# A nanobody against a DUF192 domain protein

A proline sat in the middle of the binding site, in a target loop that also carried a tyrosine, a phenylalanine and a tryptophan. The target was a DUF192 domain-containing protein from a bacterial candidate phylum, and the binder was a nanobody. All structures were computed, and whether a mutation raised or lowered binding was a prediction that no experiment checked.

Target sequence: MATALAFWGHTFIPATPAVDIGRVHIPVEIARDDASLQKGLSGRVSLDPEKGMLFVFPKPDIYPFWMPDMYFPIDIIWINSGYVVDITADVPNDFDPHNPKFYAPKTPVQYVLEVNAGFARTQNINIGDKAVLRI

Starting nanobody: QVQLVESGGGLVQAGDSLRLSCAASGLTVSTYNMGWFRQAPGREREFVASINPVDIIKYGTDSVKGRFAISRDNAKNTMYLQMNSLKPEDTAVYYCAAGDIFSGVDDYKYWGQGTQVTVSS

Residues are numbered sequentially along each chain, not by an antibody scheme. Both chains had a Phe102, so the two need to be kept apart.

In the starting model, the binder's Pro53 and Val54 in CDR2 rested on that proline, target Pro64, and on target Phe102. Nearby, binder Asn52 hydrogen-bonded to the backbone of target Ile62, and binder Lys58 formed a salt bridge with target Asp61. From CDR3, binder Phe102 lay against target Leu37, Gln38, Phe57 and Phe65.

Each mutant carried two binder mutations and was compared with the working design, the best sequence up to that point.

## Asn52Ser and Ile101Val

This mutant was inferior by the score, and its position on the target was uncertain. Serine may have been too short to reproduce the hydrogen bond from binder Asn52 to the target's Ile62 backbone. Valine trimmed CDR3's Ile101, which had only grazed target Tyr63, Pro64, Trp66 and Phe102. Their effects could not be separated.

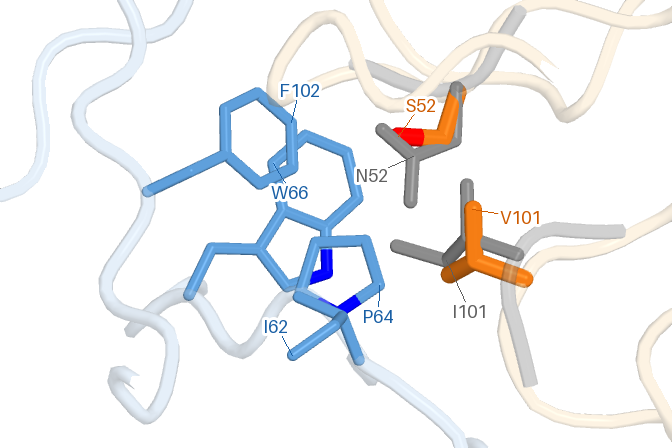
Asn52Ser and Ile101Val near target Ile62, Pro64, Trp66 and Phe102, with old side chains gray, new ones orange and target residues blue. Each close-up shows one of several predicted models, with close polar atoms joined by dashes; the description keeps to bonds found in a majority of the models.

## Ile56Val and Ile57Thr

These CDR2 mutations were expected to help binding, and the mutant became the working design. Binder Val56 lay against target Ile62 just as the larger isoleucine had, while position 57 made no lasting target contact as either residue. The contacts at these positions did not explain the gain.

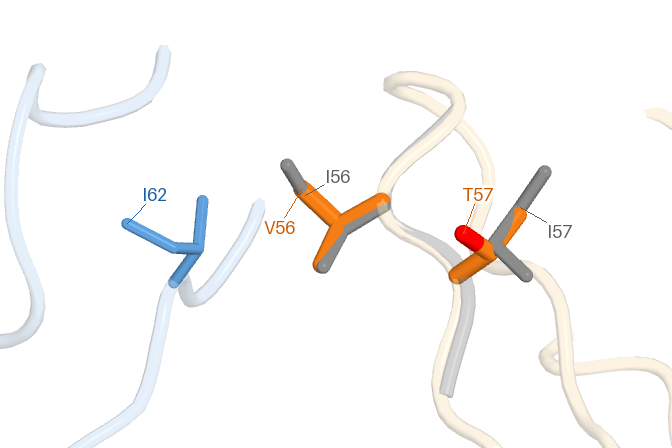
Ile56Val and Ile57Thr, shown with target Ile62.

## Thr31Phe and Asp100Thr

The score rated this pair inferior. In CDR1, Phe31 kept threonine's contacts with target Trp66 and Phe102 and also reached target Pro100. In CDR3, Thr100 settled against target Gln38, which the aspartate had only brushed. However, the binder's Phe102 lost a contact it now had with target Tyr63, so the added packing may have come at a cost elsewhere.

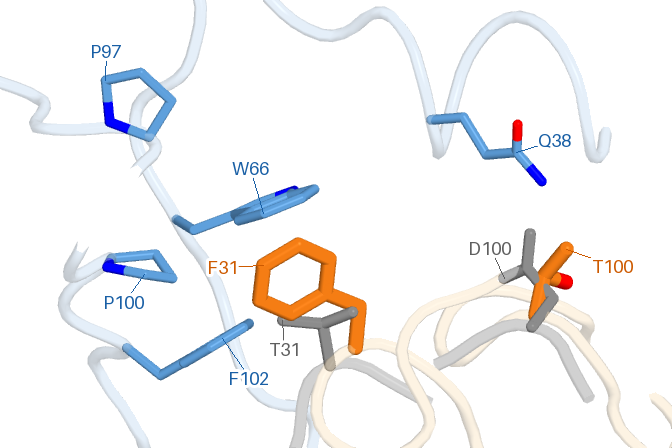
Thr31Phe and Asp100Thr with target Gln38, Trp66, Pro100 and Phe102.

## Asn52Val and Pro53Lys

Together these were expected to hurt badly, and no reliable complex emerged. Valine had no side-chain group to replace asparagine's hydrogen bond to the target's Ile62 backbone. Lysine put a flexible, charged chain where a rigid proline had met target Pro64 and Phe102. Either could have unsettled CDR2.

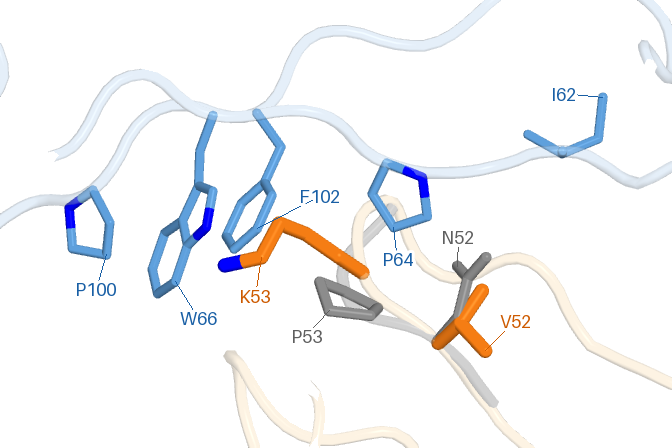
Asn52Val and Pro53Lys laid onto the working design's pose, near target Ile62, Pro64 and Phe102.

## Thr31Phe and Phe102Asp

This mutant was far inferior by the score and could not be placed with confidence. The binder's Phe102 had nestled among target Leu37, Gln38, Phe57, Tyr63 and Phe65, a largely nonpolar pocket where burying a carboxylate would be costly. Thr31Phe had already appeared in a mutant that kept its pose, making aspartate the likelier cause.

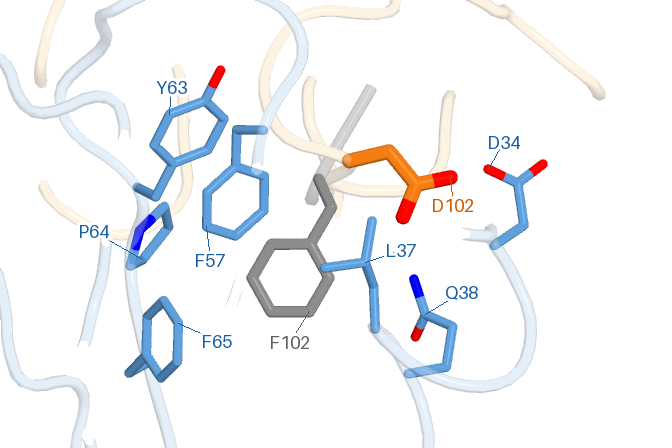
Phe102Asp laid onto the working design's pose, among target Leu37, Gln38, Phe57, Tyr63 and Phe65.

## Lys58Tyr and Phe102Tyr

The two tyrosines were expected to hurt. Binder Tyr102 kept phenylalanine's contacts and added a hydrogen bond to the target's Pro64 backbone. Binder Tyr58 touched and hydrogen-bonded to target Asp61, but the salt bridge was gone. The new bonds may not have repaid the loss of a charge pair and the cost of taking a hydroxyl out of water.

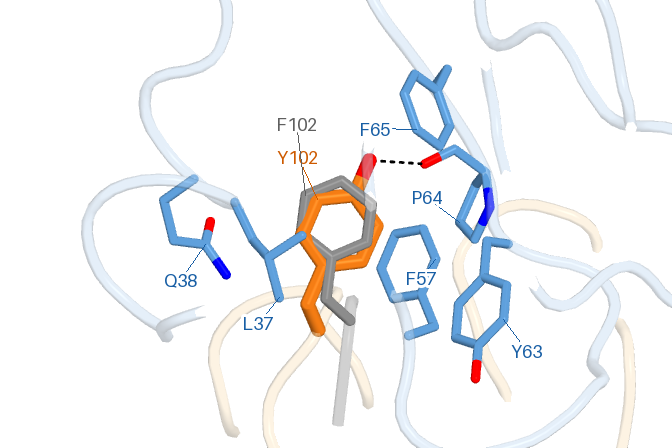
Phe102Tyr with target Leu37, Gln38, Phe57, Tyr63, Pro64 and Phe65.

## Ser30Ala and Ile101Asp

By the score this mutant was far inferior, and its binding geometry was unresolved. Binder Ser30 in CDR1 had only skimmed target Phe102, whereas binder Ile101 had rested on target Trp66. A short, negatively charged side chain beside that indole ring was the more plausible problem, although it was not tested alone.

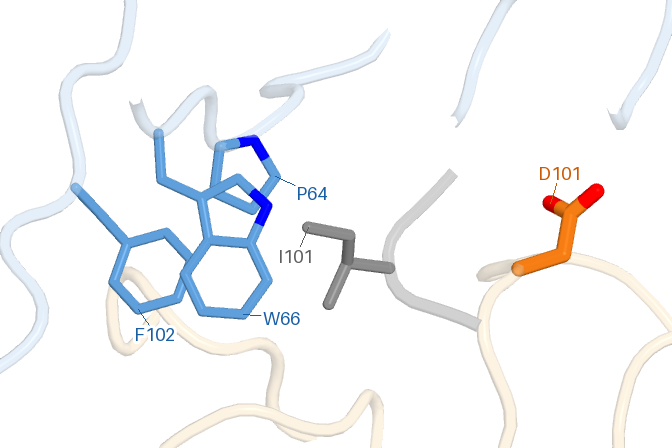
Ile101Asp laid onto the working design's pose, near target Pro64, Trp66 and Phe102.

## Val54Ile and Phe102Met

This combination came out inferior by the score. Binder Met102 stayed in the pocket, exchanging a contact with target Tyr63 for one with Phe55, and binder Asp100 moved against target Gln38. In CDR2, Ile54 kept target Pro64 and Phe102 but lost Ala104, and binder Asn52 lost its hydrogen bond to the target backbone. The extra methyl group may have nudged that loop out of place.

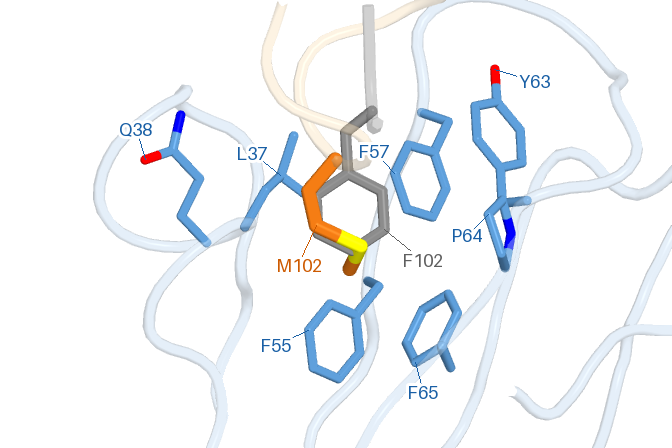
Phe102Met with target Leu37, Gln38, Phe55, Phe57, Tyr63 and Phe65.

## Thr31Asn and Asp100Phe

Binding was expected to suffer from this pair. Binder Asn31 still met target Trp66 but no longer reached target Phe102, perhaps for want of threonine's methyl group. Binder Phe100 made only the same glancing contact with target Gln38 as aspartate, so its large ring offered little in return.

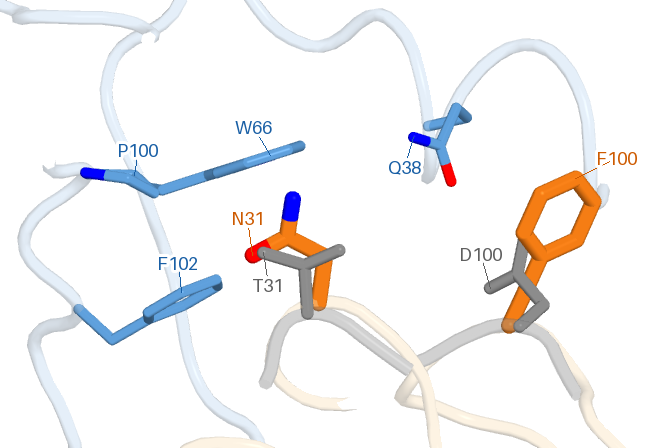
Thr31Asn and Asp100Phe with target Gln38, Trp66 and Phe102.

## Val54Asn and Val105Leu

These mutations were expected to hurt severely, and the model gave no dependable pose. Binder Val54 had fitted against target Pro64, Phe102 and Ala104, a nonpolar patch with little to offer an amide. Val105 in CDR3 had been at the fringe, just touching target Lys59, so position 54 was the stronger suspect.

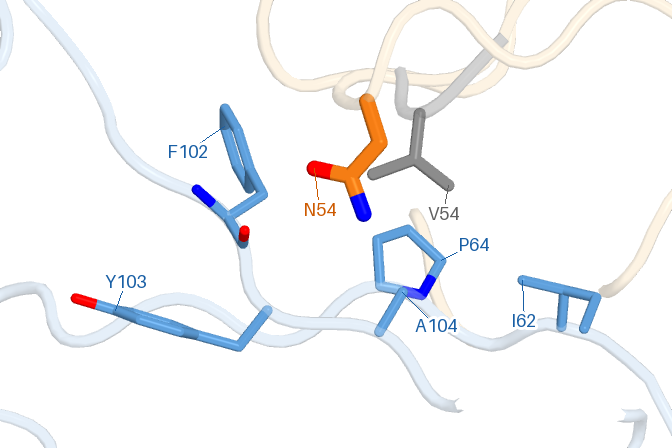
Val54Asn near target Ile62, Pro64, Phe102 and Ala104.

## Ser30Arg and Pro53Glu

The mutant was far inferior by the score, with no trustworthy placement. Both mutations brought charge near target Phe102, which binder Ser30 had grazed and binder Pro53 had leaned on along with target Pro64. Proline had now given way to a charge of each sign with similar results, suggesting a need for its rigid, nonpolar ring.

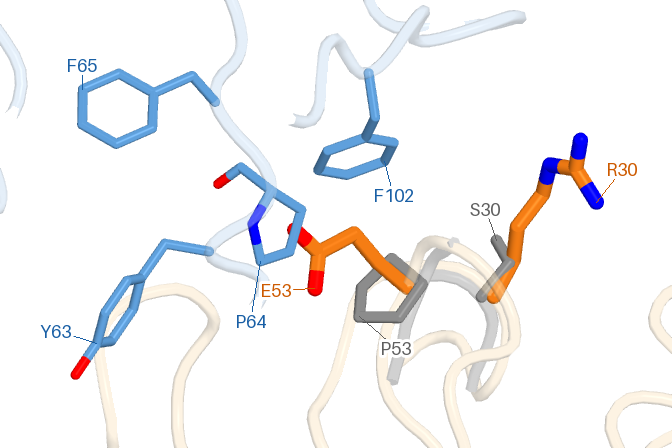
Ser30Arg and Pro53Glu laid onto the working design's pose, near target Pro64 and Phe102.

## Ser30Gly and Phe102Met

This mutant was superior by the score and became the working design. Binder Gly30, like serine, hardly touched target Phe102. Binder Met102 again traded target Tyr63 for Phe55, and binder Ile101 gained contact with target Phe102. Methionine, flexible and nonpolar, thus appeared acceptable in the pocket, which pointed to Val54Ile as the earlier liability. Whether glycine or methionine supplied the gain remained open.

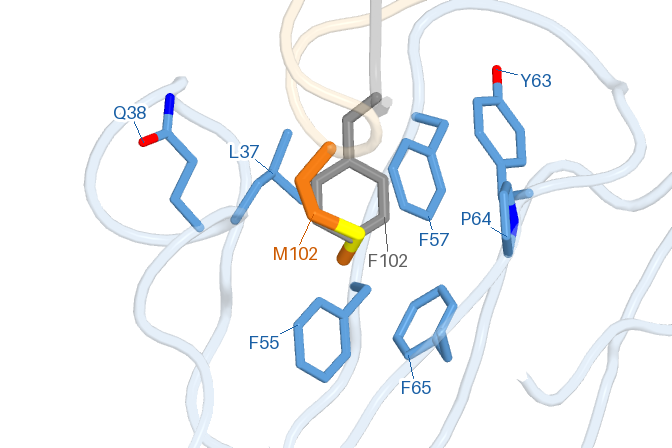
Phe102Met among target Leu37, Gln38, Phe55, Phe57 and Phe65.

## Val54Ala and Asp107Leu

This pair was expected to hurt considerably. Leu107 in CDR3 removed a negative charge close to target Asp34, in principle relieving repulsion, but made little contact itself. Binder Ala54 lost target Phe102 and only brushed Pro64 and Ala104. Losing valine's two methyl groups probably outweighed any electrostatic benefit.

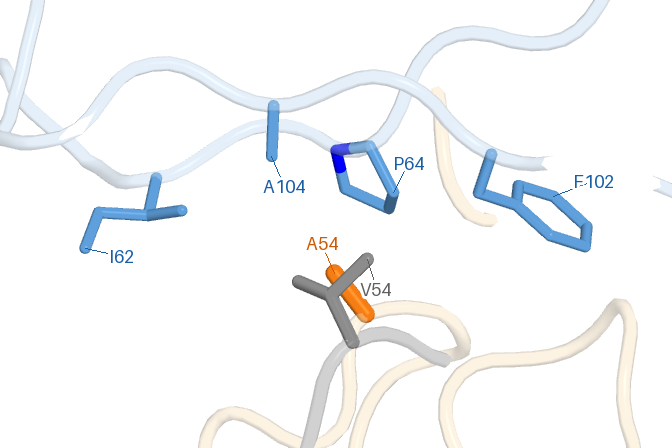
Val54Ala with target Pro64, Phe102 and Ala104.

## Val54Leu and Ile101Pro

The score marked this mutant as far inferior, and no convincing pose was found. Leucine, longer than valine and branched farther out, may not have fitted against target Pro64, Phe102 and Ala104. Proline constrained the CDR3 backbone and replaced an isoleucine that by then touched target Pro64, Trp66 and Phe102.

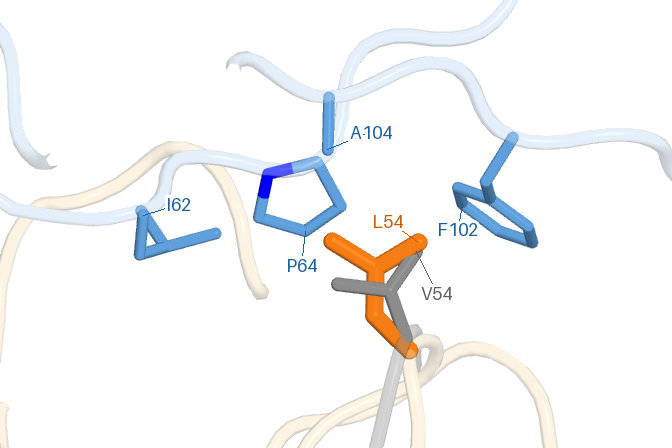
Val54Leu near target Pro64, Phe102 and Ala104.

## Asp100Phe and Ile101Pro

The score was essentially unchanged, and the working design was kept. Binder Phe100 lay against target Gln38 without the hydrogen bond aspartate had acquired, and Pro101 retained only target Pro64. Binder Asn52 also lost contact with target Pro64, and Met102 with target Gln38. The contacts did not explain why these losses cost so little. Still, proline's acceptance here implicated Leu54 in the preceding mutant.

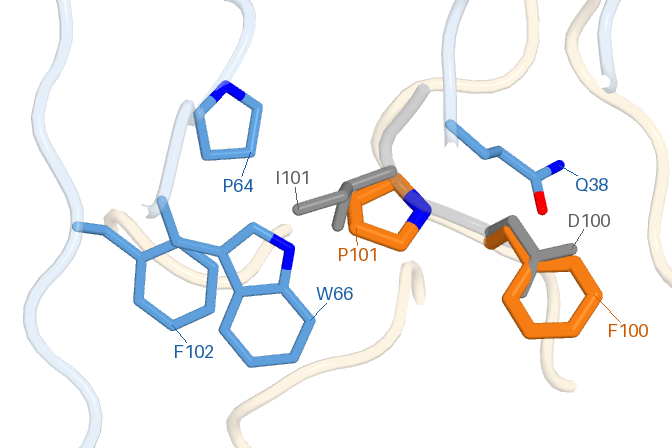
Asp100Phe and Ile101Pro with target Gln38, Pro64, Trp66 and Phe102.

## Ile101Arg and Met102Phe

These mutations were expected to help, and both entered the working design. Binder Arg101 gave up target Phe102 but kept Pro64 and Trp66, and it added hydrogen bonds to target Gln38 and the Pro64 backbone. Arginine's long chain can pack against rings while its tip donates hydrogen bonds, which may have suited this mixed surface.

The restored binder Phe102 contacted target Leu37, Phe57, Tyr63, Pro64 and Phe65, giving up methionine's contacts with Gln38 and Phe55. The gain came despite a lost salt bridge between binder Asp106 and target Lys59, and could not be assigned to either mutation alone.

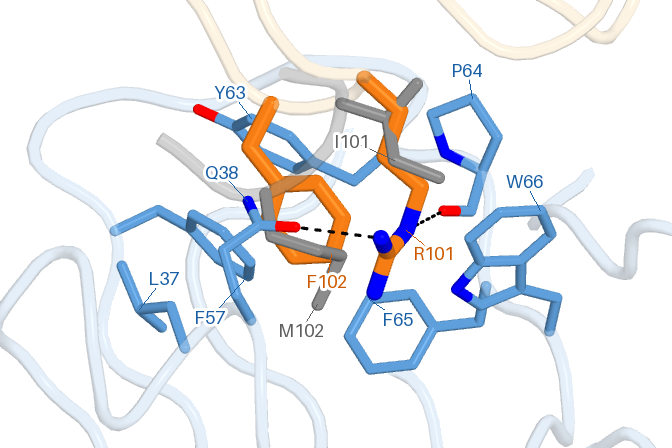
Ile101Arg and Met102Phe with target Leu37, Gln38, Phe57, Tyr63, Pro64, Phe65 and Trp66.

## Lys58Arg and Asp100Glu

Although both mutations preserved charge, the mutant was far inferior by the score. Binder Arg58 kept the salt bridge with target Asp61. The longer Glu100 lost aspartate's hydrogen bond and nearly all contact with target Gln38, and binder Asn52 slipped off target Pro64. Similar losses had been tolerated with Asp100Phe and Ile101Pro, so they did not fully explain the drop.

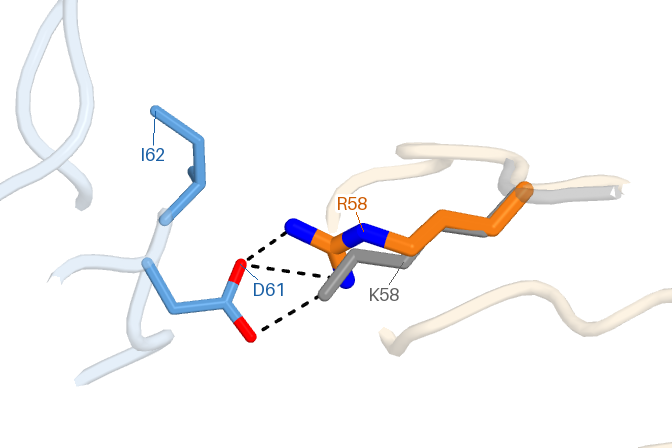
Lys58Arg with target Asp61 and Ile62.

## The final design

The best design was the one produced by Ile101Arg and Met102Phe. It differed from the start by Ser30Gly, Ile56Val, Ile57Thr and Ile101Arg, was far superior to it by the score, and had a confidently predicted interface.

Final nanobody: QVQLVESGGGLVQAGDSLRLSCAASGLTVGTYNMGWFRQAPGREREFVASINPVDVTKYGTDSVKGRFAISRDNAKNTMYLQMNSLKPEDTAVYYCAAGDRFSGVDDYKYWGQGTQVTVSS

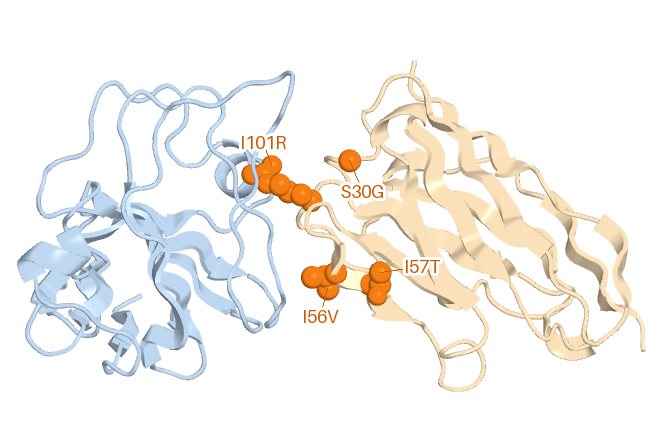
The final complex, with the target pale blue, the binder pale orange and side chains that differ from the start as orange spheres.

## What the predictions favored

Because mutations came in pairs, each preference was an inference. The predictions favored a close, nonpolar fit over target Pro64, Phe102 and Ala104, supplied by binder Pro53 and Val54. Every mutant that changed either was inferior, including those with smaller, larger or polar residues at 54. The pocket lined by target Leu37, Phe57 and Phe65 favored phenylalanine or methionine at binder position 102, while binder Thr31 suited target Trp66 and Phe102.

Around that core, the favored polar contacts ran from binder Asn52 to the target's Ile62 backbone, from binder Lys58 to target Asp61, and from binder Asp100 to target Gln38. Binder position 101 accepted several shapes, and the best design used arginine there to link target Gln38 with the Pro64 backbone while packing on Trp66.

The predictions argued against charge at binder position 53, aspartate at 101 or 102, and any resizing of Val54. They also cautioned against assuming that an extra contact or a conserved charge made a mutation safe.